# Mutating a minibinder against Q553D3

The starting design is a 95-residue minibinder that lays its four-stranded sheet across helices of its target, the protein with UniProt accession Q553D3.

Target: NRFKSVNELYSTELSYLNSLLILRDFYFIPMEVEARVTKLFKSEEINKVFSNLKSILQISTEITHLLEERLSVSPVKIGDIFVKFAPIFKIYVEYVNNFDKVAPQLKAMTENPQSKKFFSEQRNKSRVATDINSLLIMPVQRCPRYELLLREILKHTQEDHVEFKNIKSAYESIKDINKYINDR

Starting design: GSRVKILVIVMGDSPEKLREFAERVIEEARKLAEKLGGKITVVVTEDGNRLLIVIVVEGLTPEEAKEIAERLKELAEELAKKLGLEVYIIVEIEK

The two are predicted to dock like this:
Amino acid sequence: NRFKSVNELYSTELSYLNSLLILRDFYFIPMEVEARVTKLFKSEEINKVFSNLKSILQISTEITHLLEERLSVSPVKIGDIFVKFAPIFKIYVEYVNNFDKVAPQLKAMTENPQSKKFFSEQRNKSRVATDINSLLIMPVQRCPRYELLLREILKHTQEDHVEFKNIKSAYESIKDINKYINDR
Amino acid sequence: GSRVKILVIVMGDSPEKLREFAERVIEEARKLAEKLGGKITVVVTEDGNRLLIVIVVEGLTPEEAKEIAERLKELAEELAKKLGLEVYIIVEIEK
């Protein structure tokens, strides 16, 4: 039903946000500290691994917050969120285009035993079994998943529902963004 | 009272123009908050050729929150155009 599909959009956004926070708090920030204090990493290496992660994290933070507020109010209206954010999702192009460089960069960095130990220790601290590569691919997968989630919501939204126009617009906008990202 | 949250994402190739944009938008936000008796918090994050500016103003009436939101959105859009920057603005008014 519509309610289940809207809740899936929210729950997967929250899971996505949590993964981005793990990347920031257990990898990005600690690596920047090591770059400054011990010189274990160079800024260039860190930027190549994470690209525009901070922008993507901020976007997911705002979407998560908005979804939480909208789900607490009846009727539930979420389509306008994605209509508003669709143009901003163009920043995912940078992340996606950089992604082919990430695994080779991490491999090169972990040839240093001290770096390899650092990544192992941070993974243990995060208490997440997933390695950093599996976390870093998530933004690559998120916009295609938004399209599928919005399509499912639209499927369960009757044409006379107050949200029909906005969900349809959101779906079409995300579809266009995915095409834009794929063409670049 | 009411709370307004404004996310401004501004991007371009000139760090100096990005700084000018941020300084002018934040200064206007502080002036408006002070004039209306609101409590303001500003967080700026740099991300490559982007600045992420989060402005929160608390302690406002709903009408005051709407006024600040409209004024800052208009300023940010005009300034971005003048400086040749791309800008995206998300406004949310909360209770």

The binder's Tyr88 and Ile90 cover a largely nonpolar patch around target Phe85 and Ile88. Lys5 and Arg50 form salt bridges with target Glu62 and Glu94 respectively, and Asp47 hydrogen-bonds to target Ser55. Residues belong to the binder unless marked as the target's.

All structures and binding outcomes here are computed estimates, not measurements. Each mutant is built on and compared with the working design, the best so far.

## Tyr52 and Thr56

Would tyrosine in place of Leu52 and threonine in place of Val56 be expected to weaken binding?

Result: Yes, binding is predicted to be far weaker. Leu52 rests against target Ser55 and Gln58, where a ring may be too bulky, but the mutant cannot be placed reliably enough to tell.

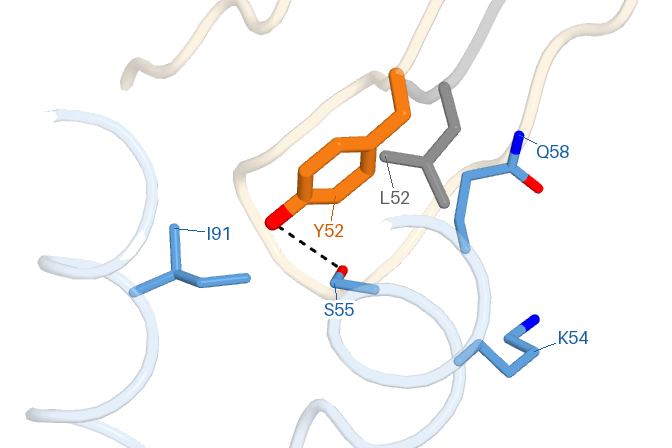
Tyrosine in place of Leu52 near target Lys54, Ser55, Gln58 and Ile91, with the old side chain gray, the new orange and target residues blue. Here and below, any dashes link polar atoms that lie close in one sampled model; a bond that most other predictions lack is treated as absent in the text.

## Arg11 and Thr56

True or false: arginine in place of Met11 and threonine in place of Val56 strengthen predicted binding.

Result: False; predicted binding gets far weaker. Met11 only grazes target Ile91, and the mutant has no dependable pose to reveal a cause.

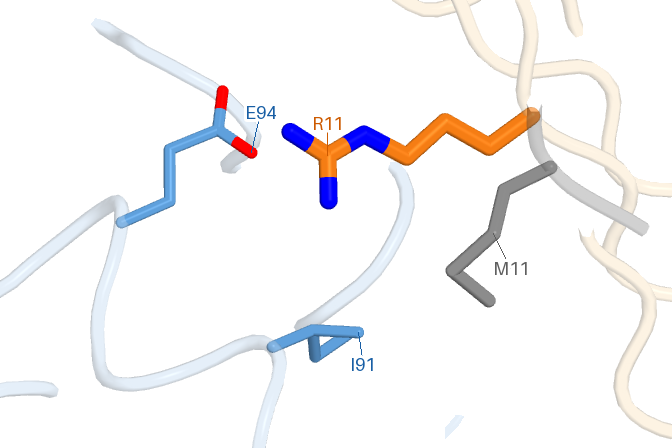
Arginine in place of Met11, near target Ile91 and Glu94.

## Tyr56

Does tyrosine in place of Val56 hurt computed binding?

Result: No, it is predicted to help, and it is kept. Neither side chain, on strand 3, steadily touches the target, so contacts do not explain the gain.

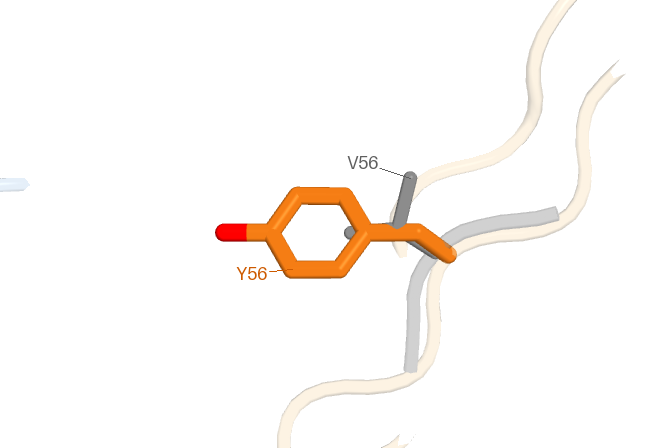
Tyrosine in place of Val56, with no target residue nearby.

## Thr56 and Trp90

Do threonine in place of Tyr56 and tryptophan in place of Ile90 leave predicted binding better or worse?

Result: Worse, as modelled. Trp90 keeps target Lys84 and Phe85 but trades target Ile88 for Leu66. The large ring may suit this patch poorly, though its effect is not isolated.

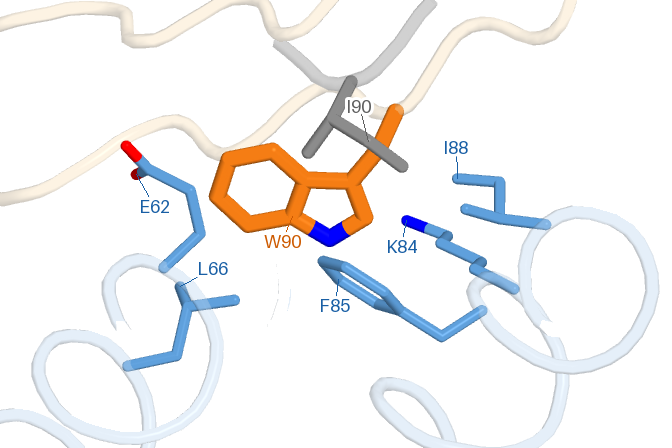
Tryptophan in place of Ile90, near target Leu66, Lys84, Phe85 and Ile88.

## Met5 and Thr56

Are methionine in place of Lys5 and threonine in place of Tyr56 expected to reinforce the interaction?

Result: No, it is predicted to stay about the same. Neutral Met5 loses the salt bridge to target Glu62, but a new hydrogen bond from Arg3 to target His65 may compensate.

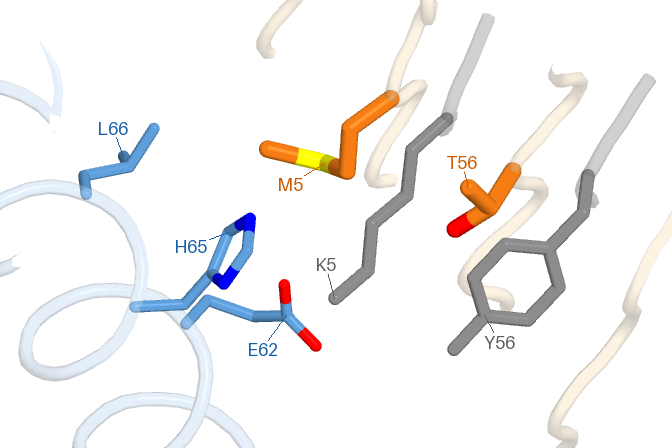
Methionine in place of Lys5 and threonine in place of Tyr56, with target Glu62, His65 and Leu66.

## Asp49 and Thr56

Would you expect aspartate in place of Asn49 and threonine in place of Tyr56 to help engagement?

Result: Yes, a slight gain is expected, and both are kept. Neither position steadily contacts the target, so the effect may be indirect. Elsewhere, Arg3 gains a salt bridge to target Glu69, and Leu7 moves from target Gln58 to Phe85.

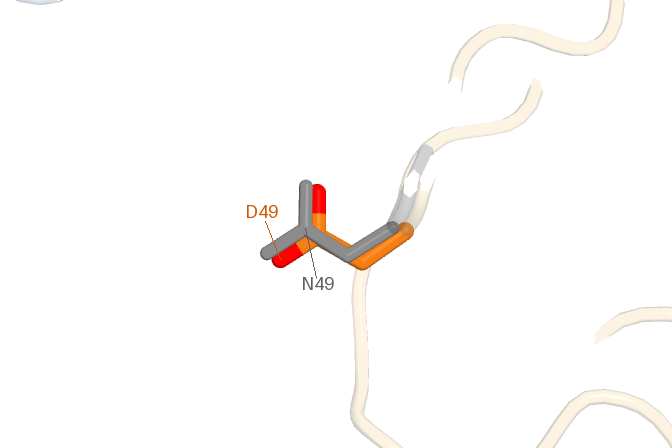
Aspartate in place of Asn49, with no target residue nearby.

## Asn47 and His52

Would asparagine in place of Asp47 and histidine in place of Leu52 be expected to weaken binding?

Result: Yes, modelled binding is much weaker. Both original residues meet target Ser55, Asp47 through hydrogen bonds to its backbone and side chain. Disturbing this anchor may be costly, although the mutant's placement is uncertain.

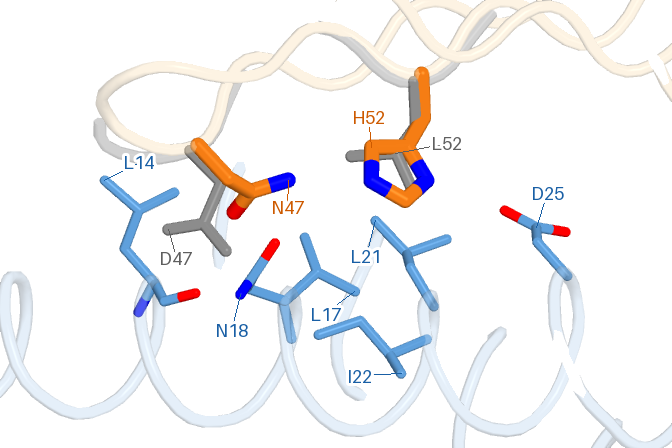
Asparagine in place of Asp47 and histidine in place of Leu52, with the old binder overlaid on the new pose and target Leu14, Leu17, Asn18, Leu21, Ile22 and Asp25 drawn.

## Asn49 and Phe72

True or false: asparagine in place of Asp49 and phenylalanine in place of Leu72 strengthen predicted binding.

Result: True, computed binding improves slightly, and both carry forward. Position 49 lies in a loop and 72 in helix 2, neither steadily touching the target, so the gain is unexplained.

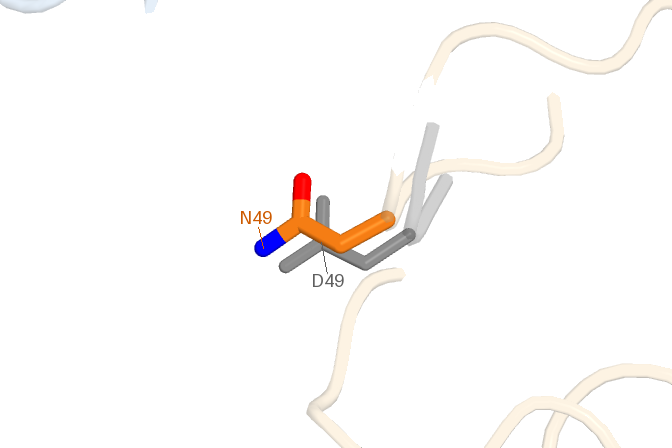
Asparagine in place of Asp49, with no target residue nearby.

## Leu72 and Trp88

Do leucine in place of Phe72 and tryptophan in place of Tyr88 hurt modelled binding?

Result: No, predicted binding is essentially unchanged, and the working design stands. Trp88 holds target Ile88 but loses Pro87, perhaps offset by a new hydrogen bond from Thr45 to target Gln58.

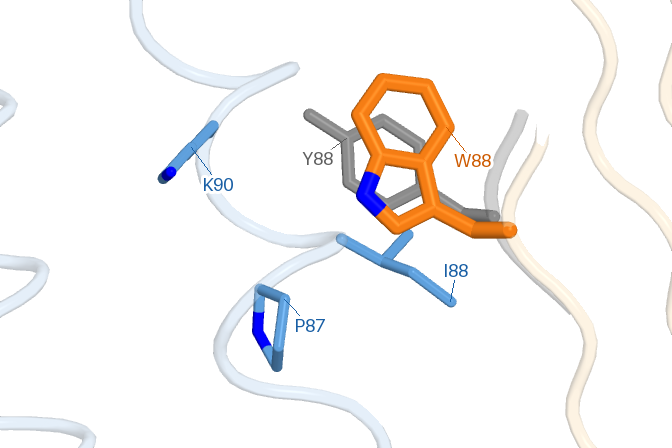
Tryptophan in place of Tyr88, near target Pro87, Ile88 and Lys90.

## Met90 and Asp94

Do methionine in place of Ile90 and aspartate in place of Glu94 leave predicted binding better or worse?

Result: Neither; modelled binding looks about equal, and the pair is dropped. Met90 covers the same patch as isoleucine. The shorter Asp94 withdraws from target Glu69, giving up packing along with a likely charge repulsion.

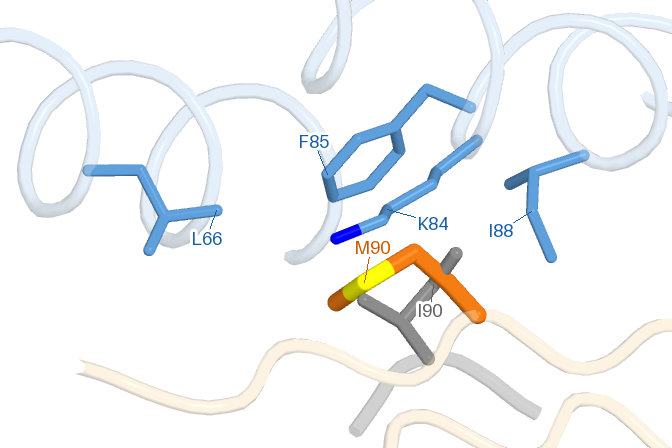
Methionine in place of Ile90, near target Leu66, Lys84, Phe85 and Ile88.

## Arg5 and Leu72

Are arginine in place of Lys5 and leucine in place of Phe72 expected to reinforce the interaction?

Result: Yes, reinforcement is predicted, and both are kept. Arg5 preserves the salt bridge to target Glu62 and adds packing against target His65. Leu72 makes no steady target contact, but the two contributions cannot be separated.

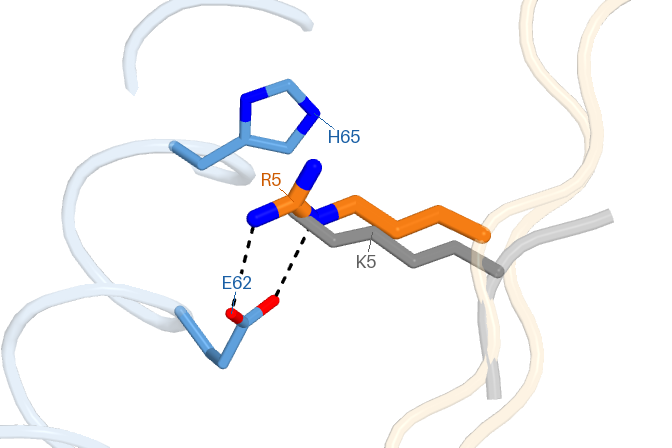
Arginine in place of Lys5, near target Glu62 and His65.

## Lys5 and Glu45

Would you expect lysine in place of Arg5 and glutamate in place of Thr45 to help engagement?

Result: No, they are expected to hinder it greatly. Glu45 gains a salt bridge to target Lys54, but losses may outweigh it: position 5 leaves target His65, Arg3 leaves target Glu69, and Leu7 leaves target Glu62 and Phe85.

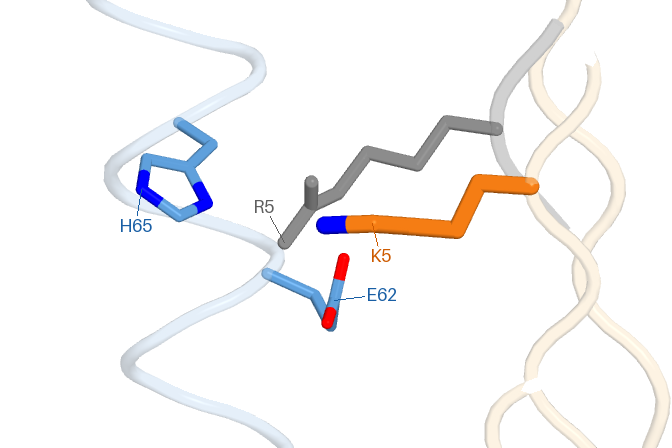
Lysine in place of Arg5, near target Glu62 and His65.

## Lys5 and Arg43

Would lysine in place of Arg5 and arginine in place of Val43 be expected to weaken binding?

Result: Yes, computed binding is far weaker. Lys5 gives up the packing against target His65, while Arg43 merely brushes target Gln58 and Glu62. These contacts hardly explain so large a drop.

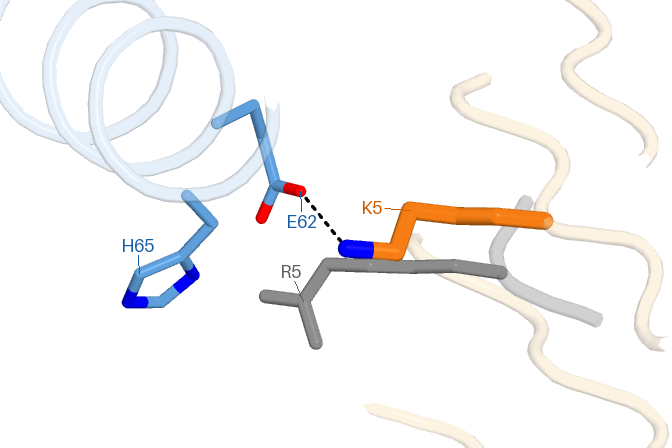
Lysine in place of Arg5, beside target Glu62 and His65.

## Lys5, Met9, Glu11, Leu54 and Tyr94

True or false: modelled binding strengthens with lysine in place of Arg5, methionine in place of Ile9, glutamate in place of Met11, leucine in place of Val54 and tyrosine in place of Glu94.

Result: True, predicted binding improves, and all five are kept. Glu11 forms a salt bridge with target Lys90, Lys5 hydrogen-bonds to target His65, and Tyr94 lies against target Glu69 without a repelling charge. Met9 and Leu54 retain contact with target Ile88 and Glu62 respectively. Better charge matching is plausible, but no single mutation can be credited.

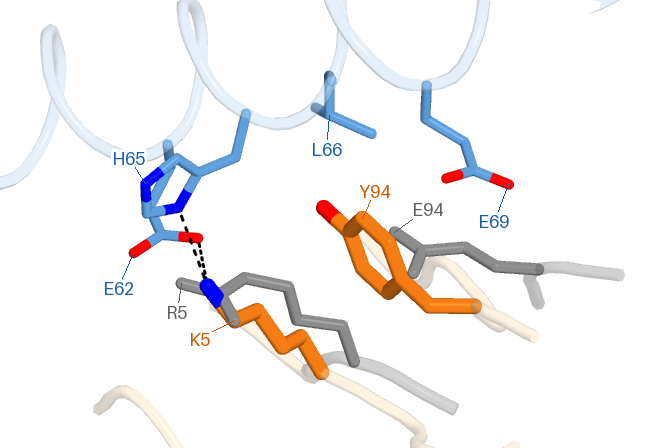
Tyrosine in place of Glu94 and lysine in place of Arg5, near target Glu62, His65, Leu66 and Glu69.

## Val54 and Glu94

Do valine in place of Leu54 and glutamate in place of Tyr94 hurt predicted binding?

Result: Yes, they hurt computed binding. Val54 regains contact with target Gln58, but the binder's Glu94 again puts negative charge beside target Glu69. Repulsion is a reasonable suspect, though either mutation could matter.

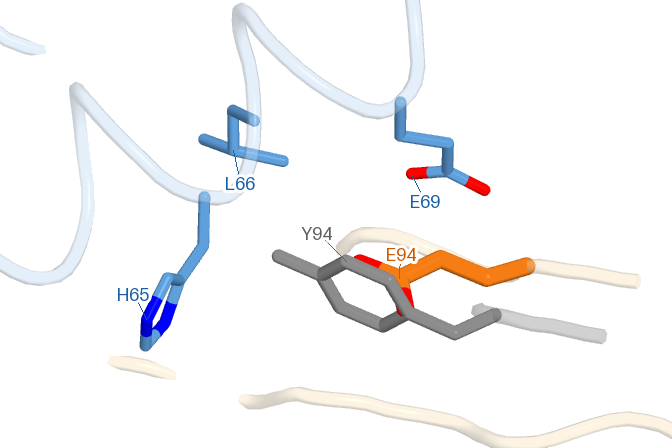
Glutamate in place of Tyr94, near target His65, Leu66 and Glu69.

## Asn47, Phe52 and Met92

Do asparagine in place of Asp47, phenylalanine in place of Leu52 and methionine in place of Glu92 leave modelled binding better or worse?

Result: Far worse, by prediction. Positions 47 and 52 both lose target Ser55, and Met92 cannot keep the salt bridge to target Arg70. Any of these losses may contribute.

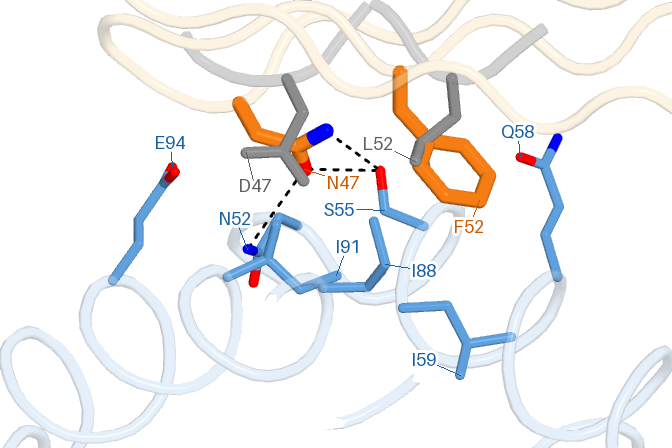
Asparagine in place of Asp47 and phenylalanine in place of Leu52, near target Asn52, Ser55, Gln58 and Ile59.

## Arg5 and Phe7

Are arginine in place of Lys5 and phenylalanine in place of Leu7 expected to reinforce the interaction?

Result: No, little change is predicted, and neither is kept. Phe7 reaches beyond target Phe85 to the target's Gln58, Glu62 and Ile88, while Arg5 exchanges a hydrogen bond with target His65 for packing.

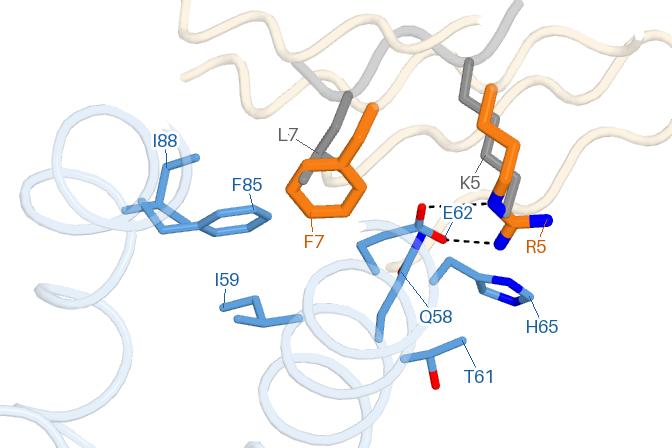
Phenylalanine in place of Leu7 and arginine in place of Lys5, near target Gln58, Glu62, His65, Phe85 and Ile88.

## Phe7

Would you expect phenylalanine in place of Leu7 alone to help engagement?

Result: Yes, a slight gain is expected, and it is kept. Leucine touches only target Phe85, whereas the ring also reaches target Gln58, Ile59, Glu62 and Ile88, probably filling the space between helices better. Comparison with the previous mutant suggests a slight preference for Lys5 over arginine in this setting.

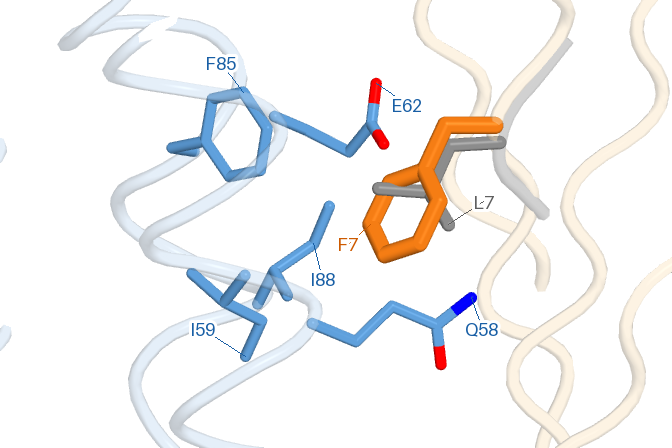
Phenylalanine in place of Leu7, near target Gln58, Ile59, Glu62, Phe85 and Ile88.

## The final design

The best design carries Phe7, Met9, Glu11, Leu54, Thr56 and Tyr94, and is predicted to bind far better than the start, with a confidently modelled interface.

Final design: GSRVKIFVMVEGDSPEKLREFAERVIEEARKLAEKLGGKITVVVTEDGNRLLILITVEGLTPEEAKEIAERLKELAEELAKKLGLEVYIIVEIYK

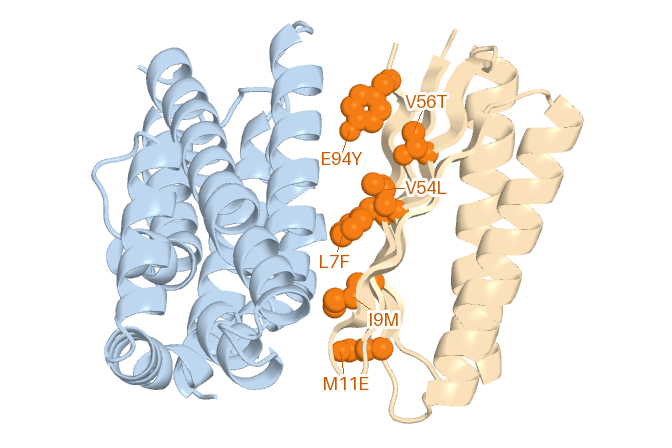
The final complex, with the target pale blue, the binder pale orange and side chains that differ from the start as orange spheres.

## What this target wants

The predictions favor a nonpolar center, with Phe7, Met9, Tyr88 and Ile90 covering the patch around target Phe85, Ile88 and Ile91. Methionine at 90 and tryptophan at 88 appear tolerated.

Around that center they favor complementary charges: Lys5 against target Glu62, Glu11 and Glu86 against target Lys90, and Glu92 against target Arg70, with neutral Tyr94 beside target Glu69. Near target Ser55, they favor retaining the hydrogen-bonding Asp47 and aliphatic Leu52.

The predictions argue against rings at 52, asparagine at 47, arginine at 11 or 43, glutamate at 45 or 94, tryptophan at 90 and methionine at 92. Each warning is tentative, because these mutations appear only in combination with others.